Antibody Fv mutations against cysteine proteinase inhibitor 8 from Striga asiatica

Target (possibly a single domain of the protein): MSCCGSSSSCSVGSSGRVPWKPILKPRDSKVVGFGKFAASEYSKTMASNNEYLDFKSVTQGATRQVGSRLYVWIEIRARDLGHGGSTDRWRMDLYEEGGEKYLTSATKINN

Starting Fv: VH: QVQLVESGPALVKPTQTLTLTCSFSGFSLSSDGYNDSWIRQPPGKALEWLALIENNDYKSYSSSLKTRLTISKDTSKSQVVLTMTNMDPVDTATYYCARLPSSFAIDDDDGDLWGRGTLVTVSS VL: QPVLTQPPSASGTPGQRVTISCSGSSSNSGRPLVSWYQQVPGTAPKLLIYGDSERPSGVPDRFSGSKSATSASLAISGLQSEDEADYYCAARGPRYQHPIVFGGGTKLTVL

Predicted complex (target, then binder):
């Protein structure tokens, strides 16, 4: 018997999909910690290009737990101290596993 | 039935602008966590990603080709359009459109979806 | 030059385990996530692995992915004749301006 949508004992989301969970409290200290990590890690990586992000806030994001790995995407506001000092929005993708965080992507949102 | 179909010219002369359209049909799913990409493959050669667009109109381009590429989306027509300027015989390839899980967000409801590809030959 | 290097070919006999490597971003960016695609000649590619090790619905569990700091591997256990195809890794490129890079592809021959 395949999983039915009305049964409380059915395995919901059983076939290869773990949904994203929206971040409801962007100012929560753990979420802010993800933002600070992402800005700091980007800055360390891009120091040779004189790119330094001064983290301001998280505006939105979501998380997705897959086994031991927590995937996170967040939109942050950050100021590029090396190039004109404007505050821009950045999309940051990262994951946390084994107590360590890894920045997987950082993209300035140009609008 | 969710379907992607590429359309555009099969033959283009050097220096002309190529316009390719990807038409979506039967698609009704939430699209958060996906992108719509164009990928090409010269005969017998590797895949090369060209451009993507996300539902929020975020766009990204291959760095080596970005001065020649423009991607846009018309949600009312369920279409994504790629324009590539100054075509050259080395651009001869099969061009695919695809709806892929975003490389920055991991949400794979139904996996990937590809059109069957359209061969574009650039020849004088 | 491409950022992701794959061996141009690989081979195995039915029932064996084969691995295909995907090495080496030259970039100082974060830890990009790796996907693997299968392409049977004359057809469009199909996603096998995303997020380094996750399988979409419908992909058999004999396909598995793993990643270290600078390289990734696709493993195919219980090799079957229908696994004969081209295999591509894909990942974010070395800079945040080129979000998707394909490896050069590996032609897998069975027998």
């Amino acid at each position: 018997m395949s999983c039915c949508g009305s049964s409380s004992s059915c395995s919901v989301g059983s076939s290869g999909r773990v949904p994203w969970k929206p971040i409801l409290k962007p100012r929560d200290s753990k979420v802010v910690g993800f933002g600070k990590f992402a800005a700091s890690e980007y800055s360390k990586t891009m120091a040779s290009n004189n790119e330094y992000l001064d983290f301001k806030s998280v505006t939105q994001g979501a998380t997705r737990q897959v086994g031991s790995r927590l995937y996170v995407w967040i939109e942050i506001r950050a100021r590029d101290l090396g190039h004109g000092g404007s505050t821009d929005r950045w999309r940051m993708d990262l994951y946390e596993e084994g107590g360590e965080k890894y920045l997987t992507s950082a993209t300035k949102i140009n609008n | 039935q969710v379907q992607l179909v590429e359309s555009g010219p099969a033959l283009v002369k050097p220096t002309q602008t190529l316009t390719l359209t990807c038409s979506f049909s039967g698609f009704s799913l939430s699209s958060d966590g996906y992108n719509d990409s164009w990928i090409r493959q010269p005969p017998g050669k590797a895949l090369e990603w060209l451009a993507l667009i996300e539902n929020n109109d975020y766009k990204s381009y291959s760095s080596s080709l970005k001065t020649r590429l423009t991607i846009s989306k018309d949600t009312s027509k369920s279409q994504v359009v790629l324009t590539m300027t100054n075509m050259d015989p080395v651009d001869t390839a099969t061009y695919y459109c695809a709806r892929l899980p975003s490389s920055f967000a991991i949400d794979d409801d139904d996996g990937d979806l590809w059109g069957r590809g359209t061969l574009v030959t650039v020849s004088s | 030059q491409p950022v992701l290097t794959q061996p141009p070919s690989a081979s195995g006999t039915p029932g064996q385990r084969v691995t295909i490597s995907c090495s080496g971003s030259s970039s100082n960016s974060g830890r990009p996530l790796v996907s693997w695609y299968q392409q049977v000649p004359g057809t469009a590619p199909k996603l096998l692995i995303y997020g380094d090790s996750e399988r979409p619905s419908g992909v058999p569990d004999r396909f598995s992915g793993s990643k270290s700091a600078t390289s990734a591997s696709l493993a195919i256990s219980g090799l079957q004749s229908e696994d004969e195809a081209d295999y591509y890794c894909a990942a974010r490129g070395p800079r945040y301006q080129h979000p998707i890079v394909f490896g050069g592809g590996t032609k897998l021959t069975v027998l």

The site covered a stretch of the target's β-sheet (including R64, R69, Y71, D93, Y95 and Y102 to T107), helix residues Y42, T45 and M46, and loop residues R17 and W20. Numbering runs sequentially along each chain, without an antibody scheme. All structures, and all verdicts on binding, came from computation rather than measurement. Each trial was made from, and compared with, the best design so far, called the working design.

Trial 1. Heavy-chain F104M + light-chain L33E greatly reduced predicted binding. F104, in CDR-H3, had rested against target D93, and L33, in CDR-L1, against target Y95 and T104. The variant could not be placed reliably, so its contacts were unknown. Losing a ring or putting a charge beside Y95 could each have been costly.

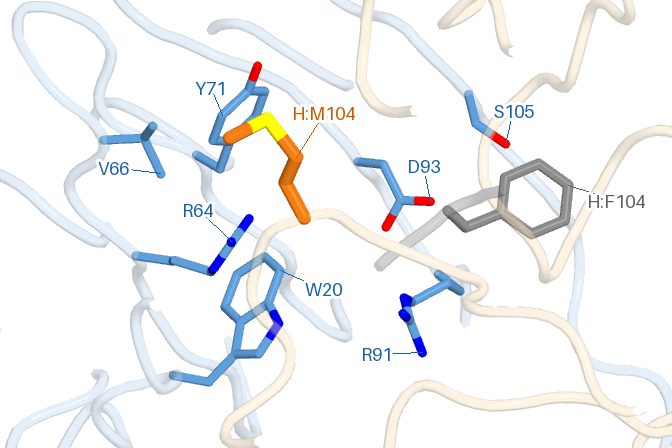
Heavy-chain F104M, overlaid on the earlier pose near target W20, Y71 and D93, with the old side chain gray, the new one orange and target residues blue. Only one of the repeated predictions is pictured each time, with dashes for its possible hydrogen bonds; the text counts only contacts that most of the models share.

Trial 2. Heavy-chain A105W + light-chain R31N + E54W was a far poorer predicted binder. A105 had touched target W20, while R31 had leaned on target Y102 and shared a backbone hydrogen bond with L103. E54, in CDR-L2, had formed a salt bridge with target R64 and contacted V66. Tryptophan cannot supply that charge, but with no trustworthy pose the cause stayed open.

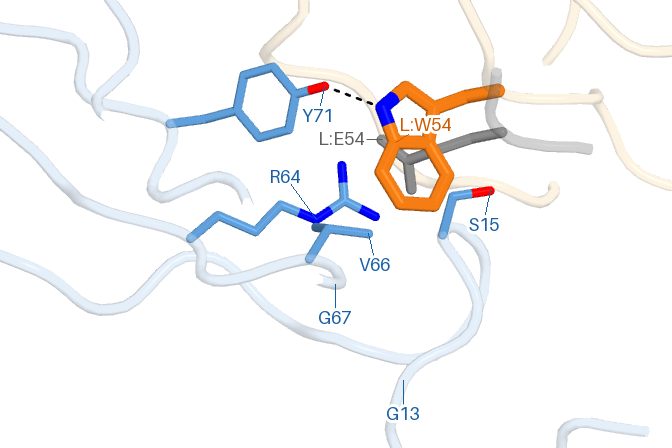
Light-chain E54W near target R64, V66 and Y71.

Trial 3. Light-chain R92G + Q97H, both in CDR-L3, left predicted binding essentially unchanged. Glycine gave up the arginine's hydrogen bond and packing with target S105. Where Q97 had made no lasting contact, histidine hydrogen-bonded to the target A106 backbone in a shifted pose. Loss and gain may have cancelled, and the starting Fv remained the working design.

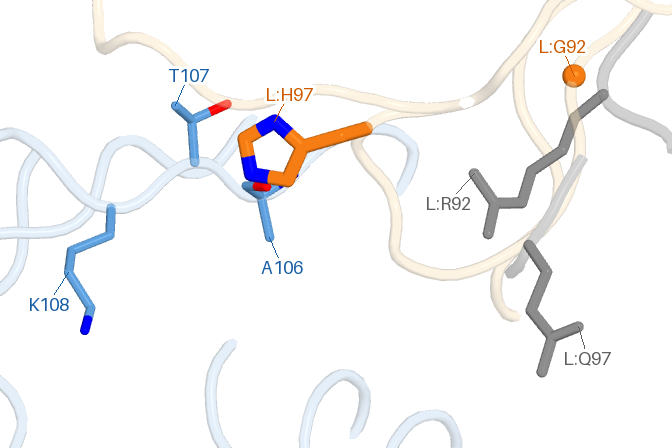
Light-chain R92G + Q97H near target A106, T107 and K108, with the old binder overlaid on the new pose.

Trial 4. Light-chain G51W + Y96F improved predicted binding and became the working design. Position 51, in CDR-L2, traded a backbone hydrogen bond to target Y71 for packing against W20. F96 kept the tyrosine's contacts with target Y42, S105 and A106 and added T45, M46 and L103. Dropping the hydroxyl plausibly suited this largely nonpolar patch between helix and sheet, though neither mutation was tested alone.

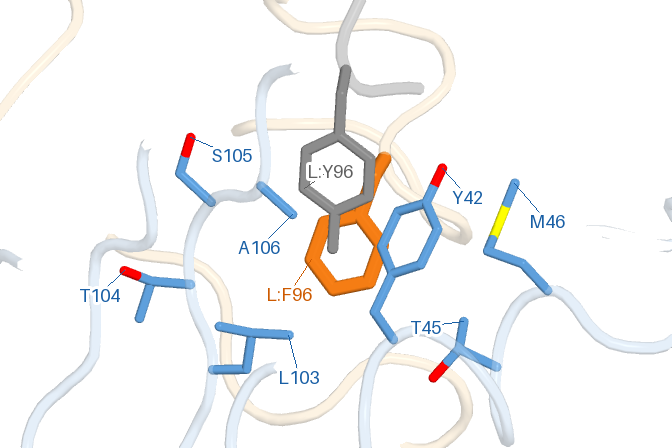
Light-chain Y96F among target Y42, T45, M46, L103 and A106.

Trial 5. Light-chain F96L ranked about level with the working design and was not kept. Leucine held on to target Y42, T45 and L103 and reached T104, while losing M46, S105 and A106. This single change suggested that the patch could accept a sizeable hydrophobic side chain without a ring.

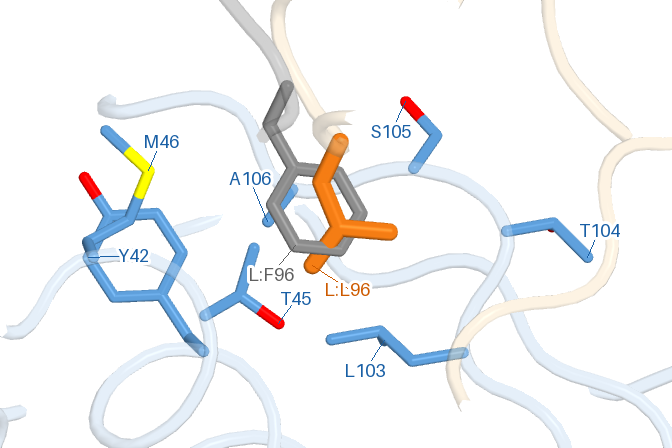
Light-chain F96L among target Y42, T45, L103 and T104.

Trial 6. Heavy-chain F104W gave a predicted loss. In the working design, phenylalanine lay against target W20, Y71, V72, W73, D93 and L94, with a backbone hydrogen bond to W20. Tryptophan only grazed D93 and S105, and light-chain contacts with target S105, S48 and M46 also disappeared. The larger ring may have fitted this aromatic surface less well.

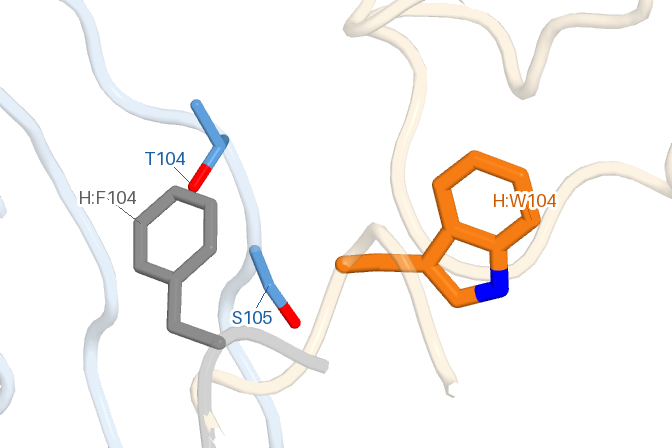
Heavy-chain F104W near target T104 and S105, with the old binder overlaid on the new pose.

Trial 7. Heavy-chain E54R + F104W also ranked lower. In CDR-H2, arginine hydrogen-bonded to target T107, which the glutamate had hardly reached. This time W104 packed broadly, including against target W20, Y71 and Y95, but the pose moved, the backbone bond to W20 was absent and heavy-chain Y58 left T107. Tryptophan could therefore find room, yet both variants carrying it fell short, perhaps because it disturbed contacts elsewhere.

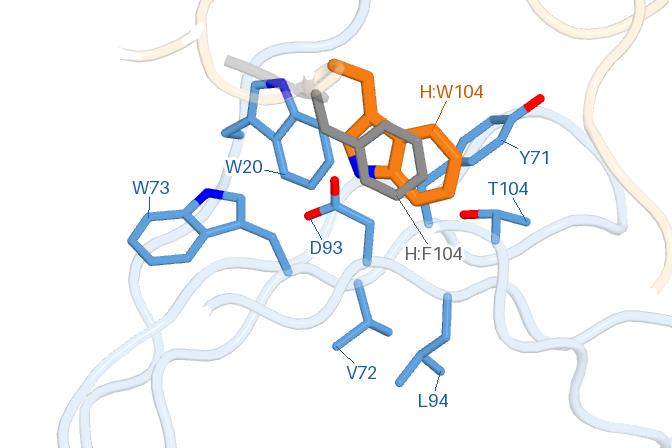
Heavy-chain F104W among target W20, Y71, W73, D93 and T104.

Trial 8. Light-chain E54Y was expected to reduce affinity sharply. The salt bridge to target R64 vanished, and the tyrosine settled against V12 instead. As the pose shifted, heavy-chain F104 came away from target W20, Y71 and V72. Because this was a lone mutation, it gave the clearest sign that an acid opposite R64 helped hold the Fv in place.

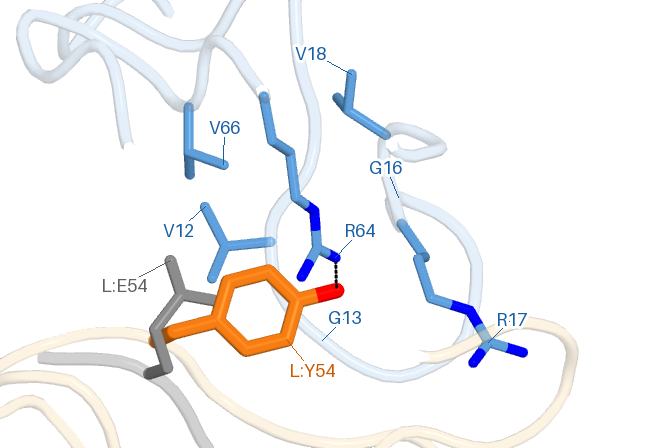
Light-chain E54Y near target V12, R17, R64 and V66.

Trial 9. Light-chain P94V + Q97R + H98Q, all in CDR-L3, produced a predicted gain and was carried forward. Valine brushed target Y102, where proline had made no stable contact. R97 lay against target M46 as the glutamine had, and position 98 stayed uninvolved. In the shifted pose, heavy-chain Y58 moved from target T107 to M46, and light-chain E54 gained a salt bridge with R17. The benefit may have come from this repositioning and could not be assigned to one mutation.

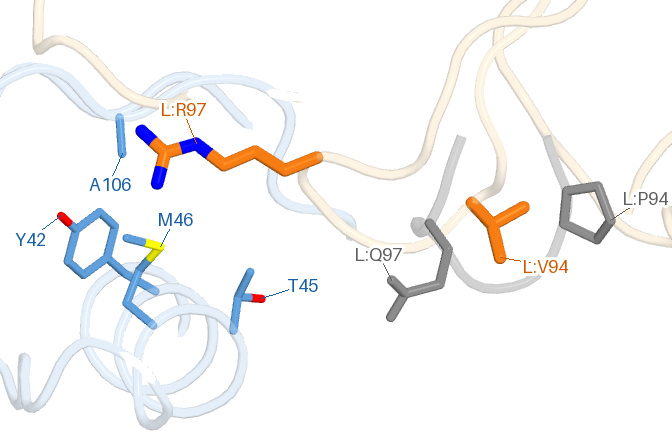
Light-chain Q97R + P94V near target Y42, T45, M46 and A106, with the old binder overlaid on the new pose.

Trial 10. With light-chain P32Y + W51G + F96Y, predicted binding was reduced. Position 32 made no lasting contact before or after. Glycine replaced the tryptophan's packing on target Y71 with a backbone hydrogen bond to R69. Y96 gained a hydrogen bond to the target A106 backbone but lost L103 and T104. That fitted a preference for a nonpolar residue at 96, although the other mutations could have contributed.

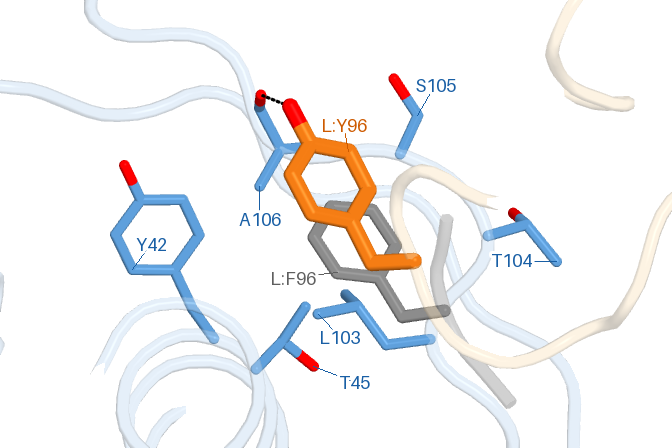
Light-chain F96Y among target Y42, T45, L103 and A106.

Trial 11. Heavy-chain Y58L made a poorer predicted binder. The CDR-H2 tyrosine had packed against target M46, whereas leucine sat against T107. The pose changed, breaking the light-chain E54 bridge to target R17 and the light-chain R97 contact with M46. An aromatic ring pairs well with methionine, and leucine may have lacked the reach or shape to substitute.

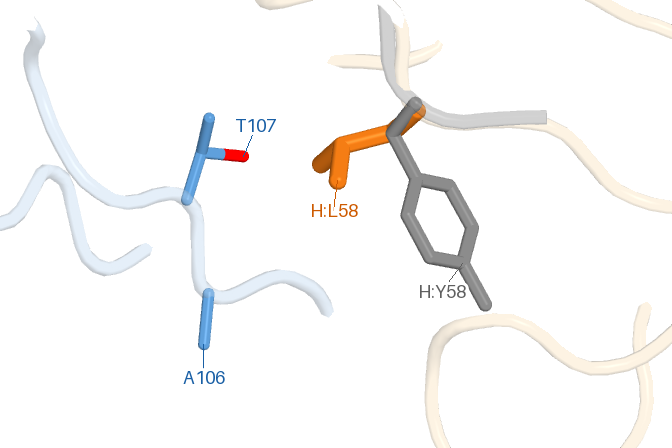
Heavy-chain Y58L near target A106 and T107, with the old binder overlaid on the new pose.

Trial 12. Heavy-chain N56S ranked higher and joined the working design. The CDR-H2 asparagine had only skimmed target A106, and serine made no persistent contact. Light-chain R97 gained a hydrogen bond to the A106 backbone, possibly because the smaller residue left room, while light-chain K67 came unfavorably near target R69. The contacts explained this gain only weakly.

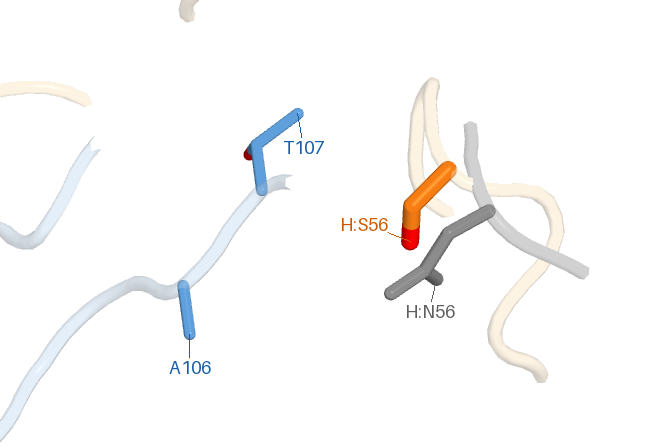
Heavy-chain N56S near target A106 and T107.

Trial 13. Heavy-chain D110Y + light-chain W51G was expected to enhance affinity, and both were kept. In CDR-H3, the aspartate's salt bridge with target R17 gave way to a faint tyrosine contact. G51 retained the backbone hydrogen bond to target R69 but lost its hold on Y71. Meanwhile heavy-chain A105 gained packing on target W20 and a backbone hydrogen bond to R91, as F104 left W20, D93 and L94. Both mutated positions lost contacts, so a reseated CDR-H3 was a possible explanation. W51G had also been part of the loss in trial 10, so its own effect remained uncertain.

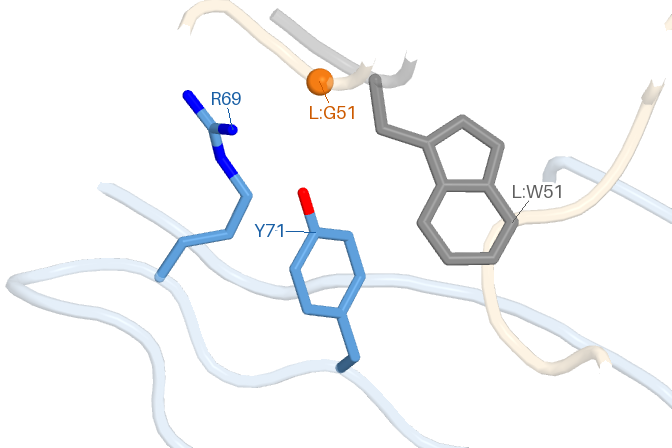
Light-chain W51G beside target R69 and Y71.

Trial 14. Heavy-chain D32H + light-chain L33V + G51V brought a large predicted loss. In CDR-H1, the aspartate had rested on target T107, and histidine hydrogen-bonded to both T107 and D93. V51 kept the backbone bond to target R69 and added packing on Y71, but the shorter V33 scarcely reached Y95, which leucine had covered. The pose moved, and heavy-chain A105 lost target W20, R91 and D93. The new contacts apparently did not repay those disrupted.

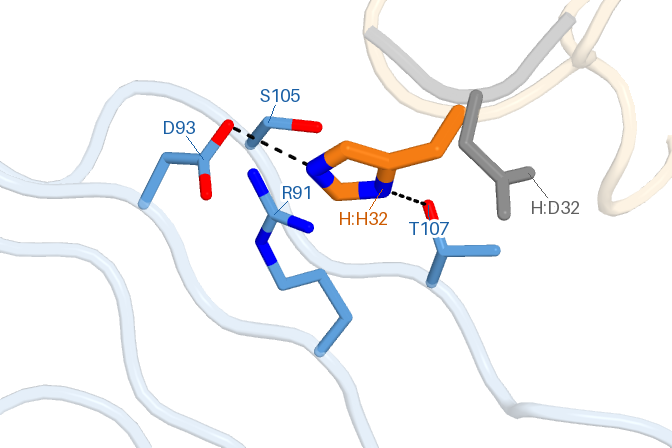
Heavy-chain D32H near target R91, D93, S105 and T107.

Trial 15. Heavy-chain D107N + light-chain D52Y reduced predicted binding. Position 107, in CDR-H3, stayed marginal, brushing target W20 before and both W20 and R17 afterwards. D52, in CDR-L2, had formed a salt bridge with target R69, which tyrosine only grazed. The missing charge pair was the likelier cause, though it was not isolated.

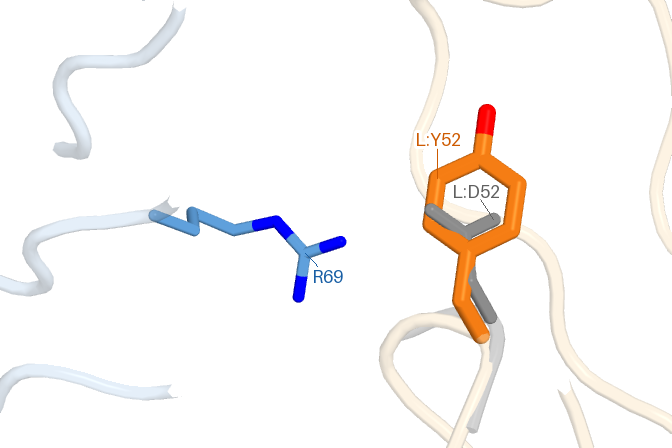
Light-chain D52Y beside target R69.

Trial 16. Heavy-chain Y58H + light-chain E54L ranked far lower. Histidine preserved the tyrosine's contact with target M46. Leucine abandoned the glutamate's salt bridge with target R64 and its packing on V66, moving onto Y71, and heavy-chain A105 lost its backbone bond to R91. Given trial 8, removing the acid was the main suspect.

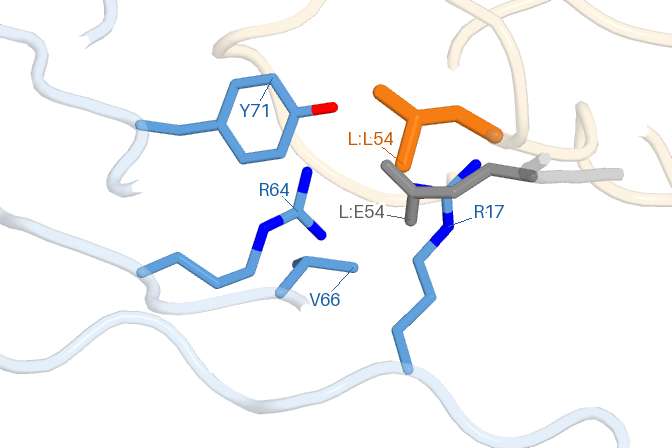
Light-chain E54L near target R17, R64, V66 and Y71.

The best design overall came from trial 13. It ranked far above the start, with a confidently modelled interface, and carried heavy-chain N56S + D110Y and light-chain P94V + Y96F + Q97R + H98Q, with light-chain 51 back to glycine.

Final Fv: VH: QVQLVESGPALVKPTQTLTLTCSFSGFSLSSDGYNDSWIRQPPGKALEWLALIENSDYKSYSSSLKTRLTISKDTSKSQVVLTMTNMDPVDTATYYCARLPSSFAIDDDYGDLWGRGTLVTVSS VL: QPVLTQPPSASGTPGQRVTISCSGSSSNSGRPLVSWYQQVPGTAPKLLIYGDSERPSGVPDRFSGSKSATSASLAISGLQSEDEADYYCAARGVRFRQPIVFGGGTKLTVL

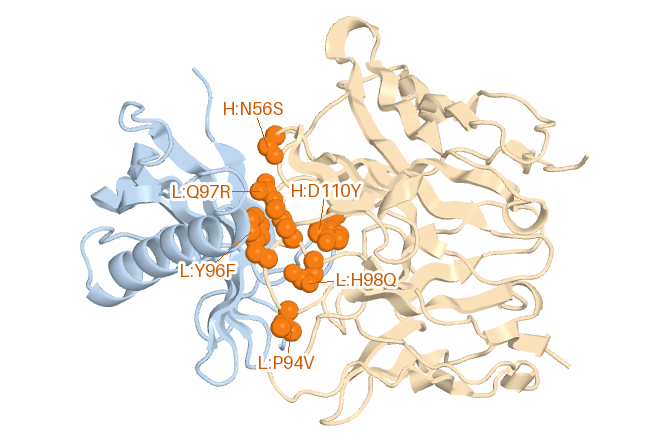
The final complex, with the target pale blue, the binder pale orange and side chains that differ from the start shown as orange spheres.

Against this target, the predictions favored acids facing the sheet's arginines: light-chain E54 opposite R64 and, less firmly established, light-chain D52 opposite R69. They favored a hydrophobic residue at light-chain 96, phenylalanine or leucine, in the patch around target Y42, T45 and L103. Heavy-chain F104 against target Y71 and T104 was preferred to tryptophan, heavy-chain Y58 against target M46 to leucine, and serine at heavy-chain 56 to asparagine. Light-chain L33 on target Y95 and the small heavy-chain A105 by W20 and W73 also looked worth keeping, though they were changed only in combinations.

The predictions argued most strongly against replacing light-chain E54 with a bulky uncharged residue. They also cautioned against trusting a new hydrogen bond alone, since several variants gained one and still ranked lower.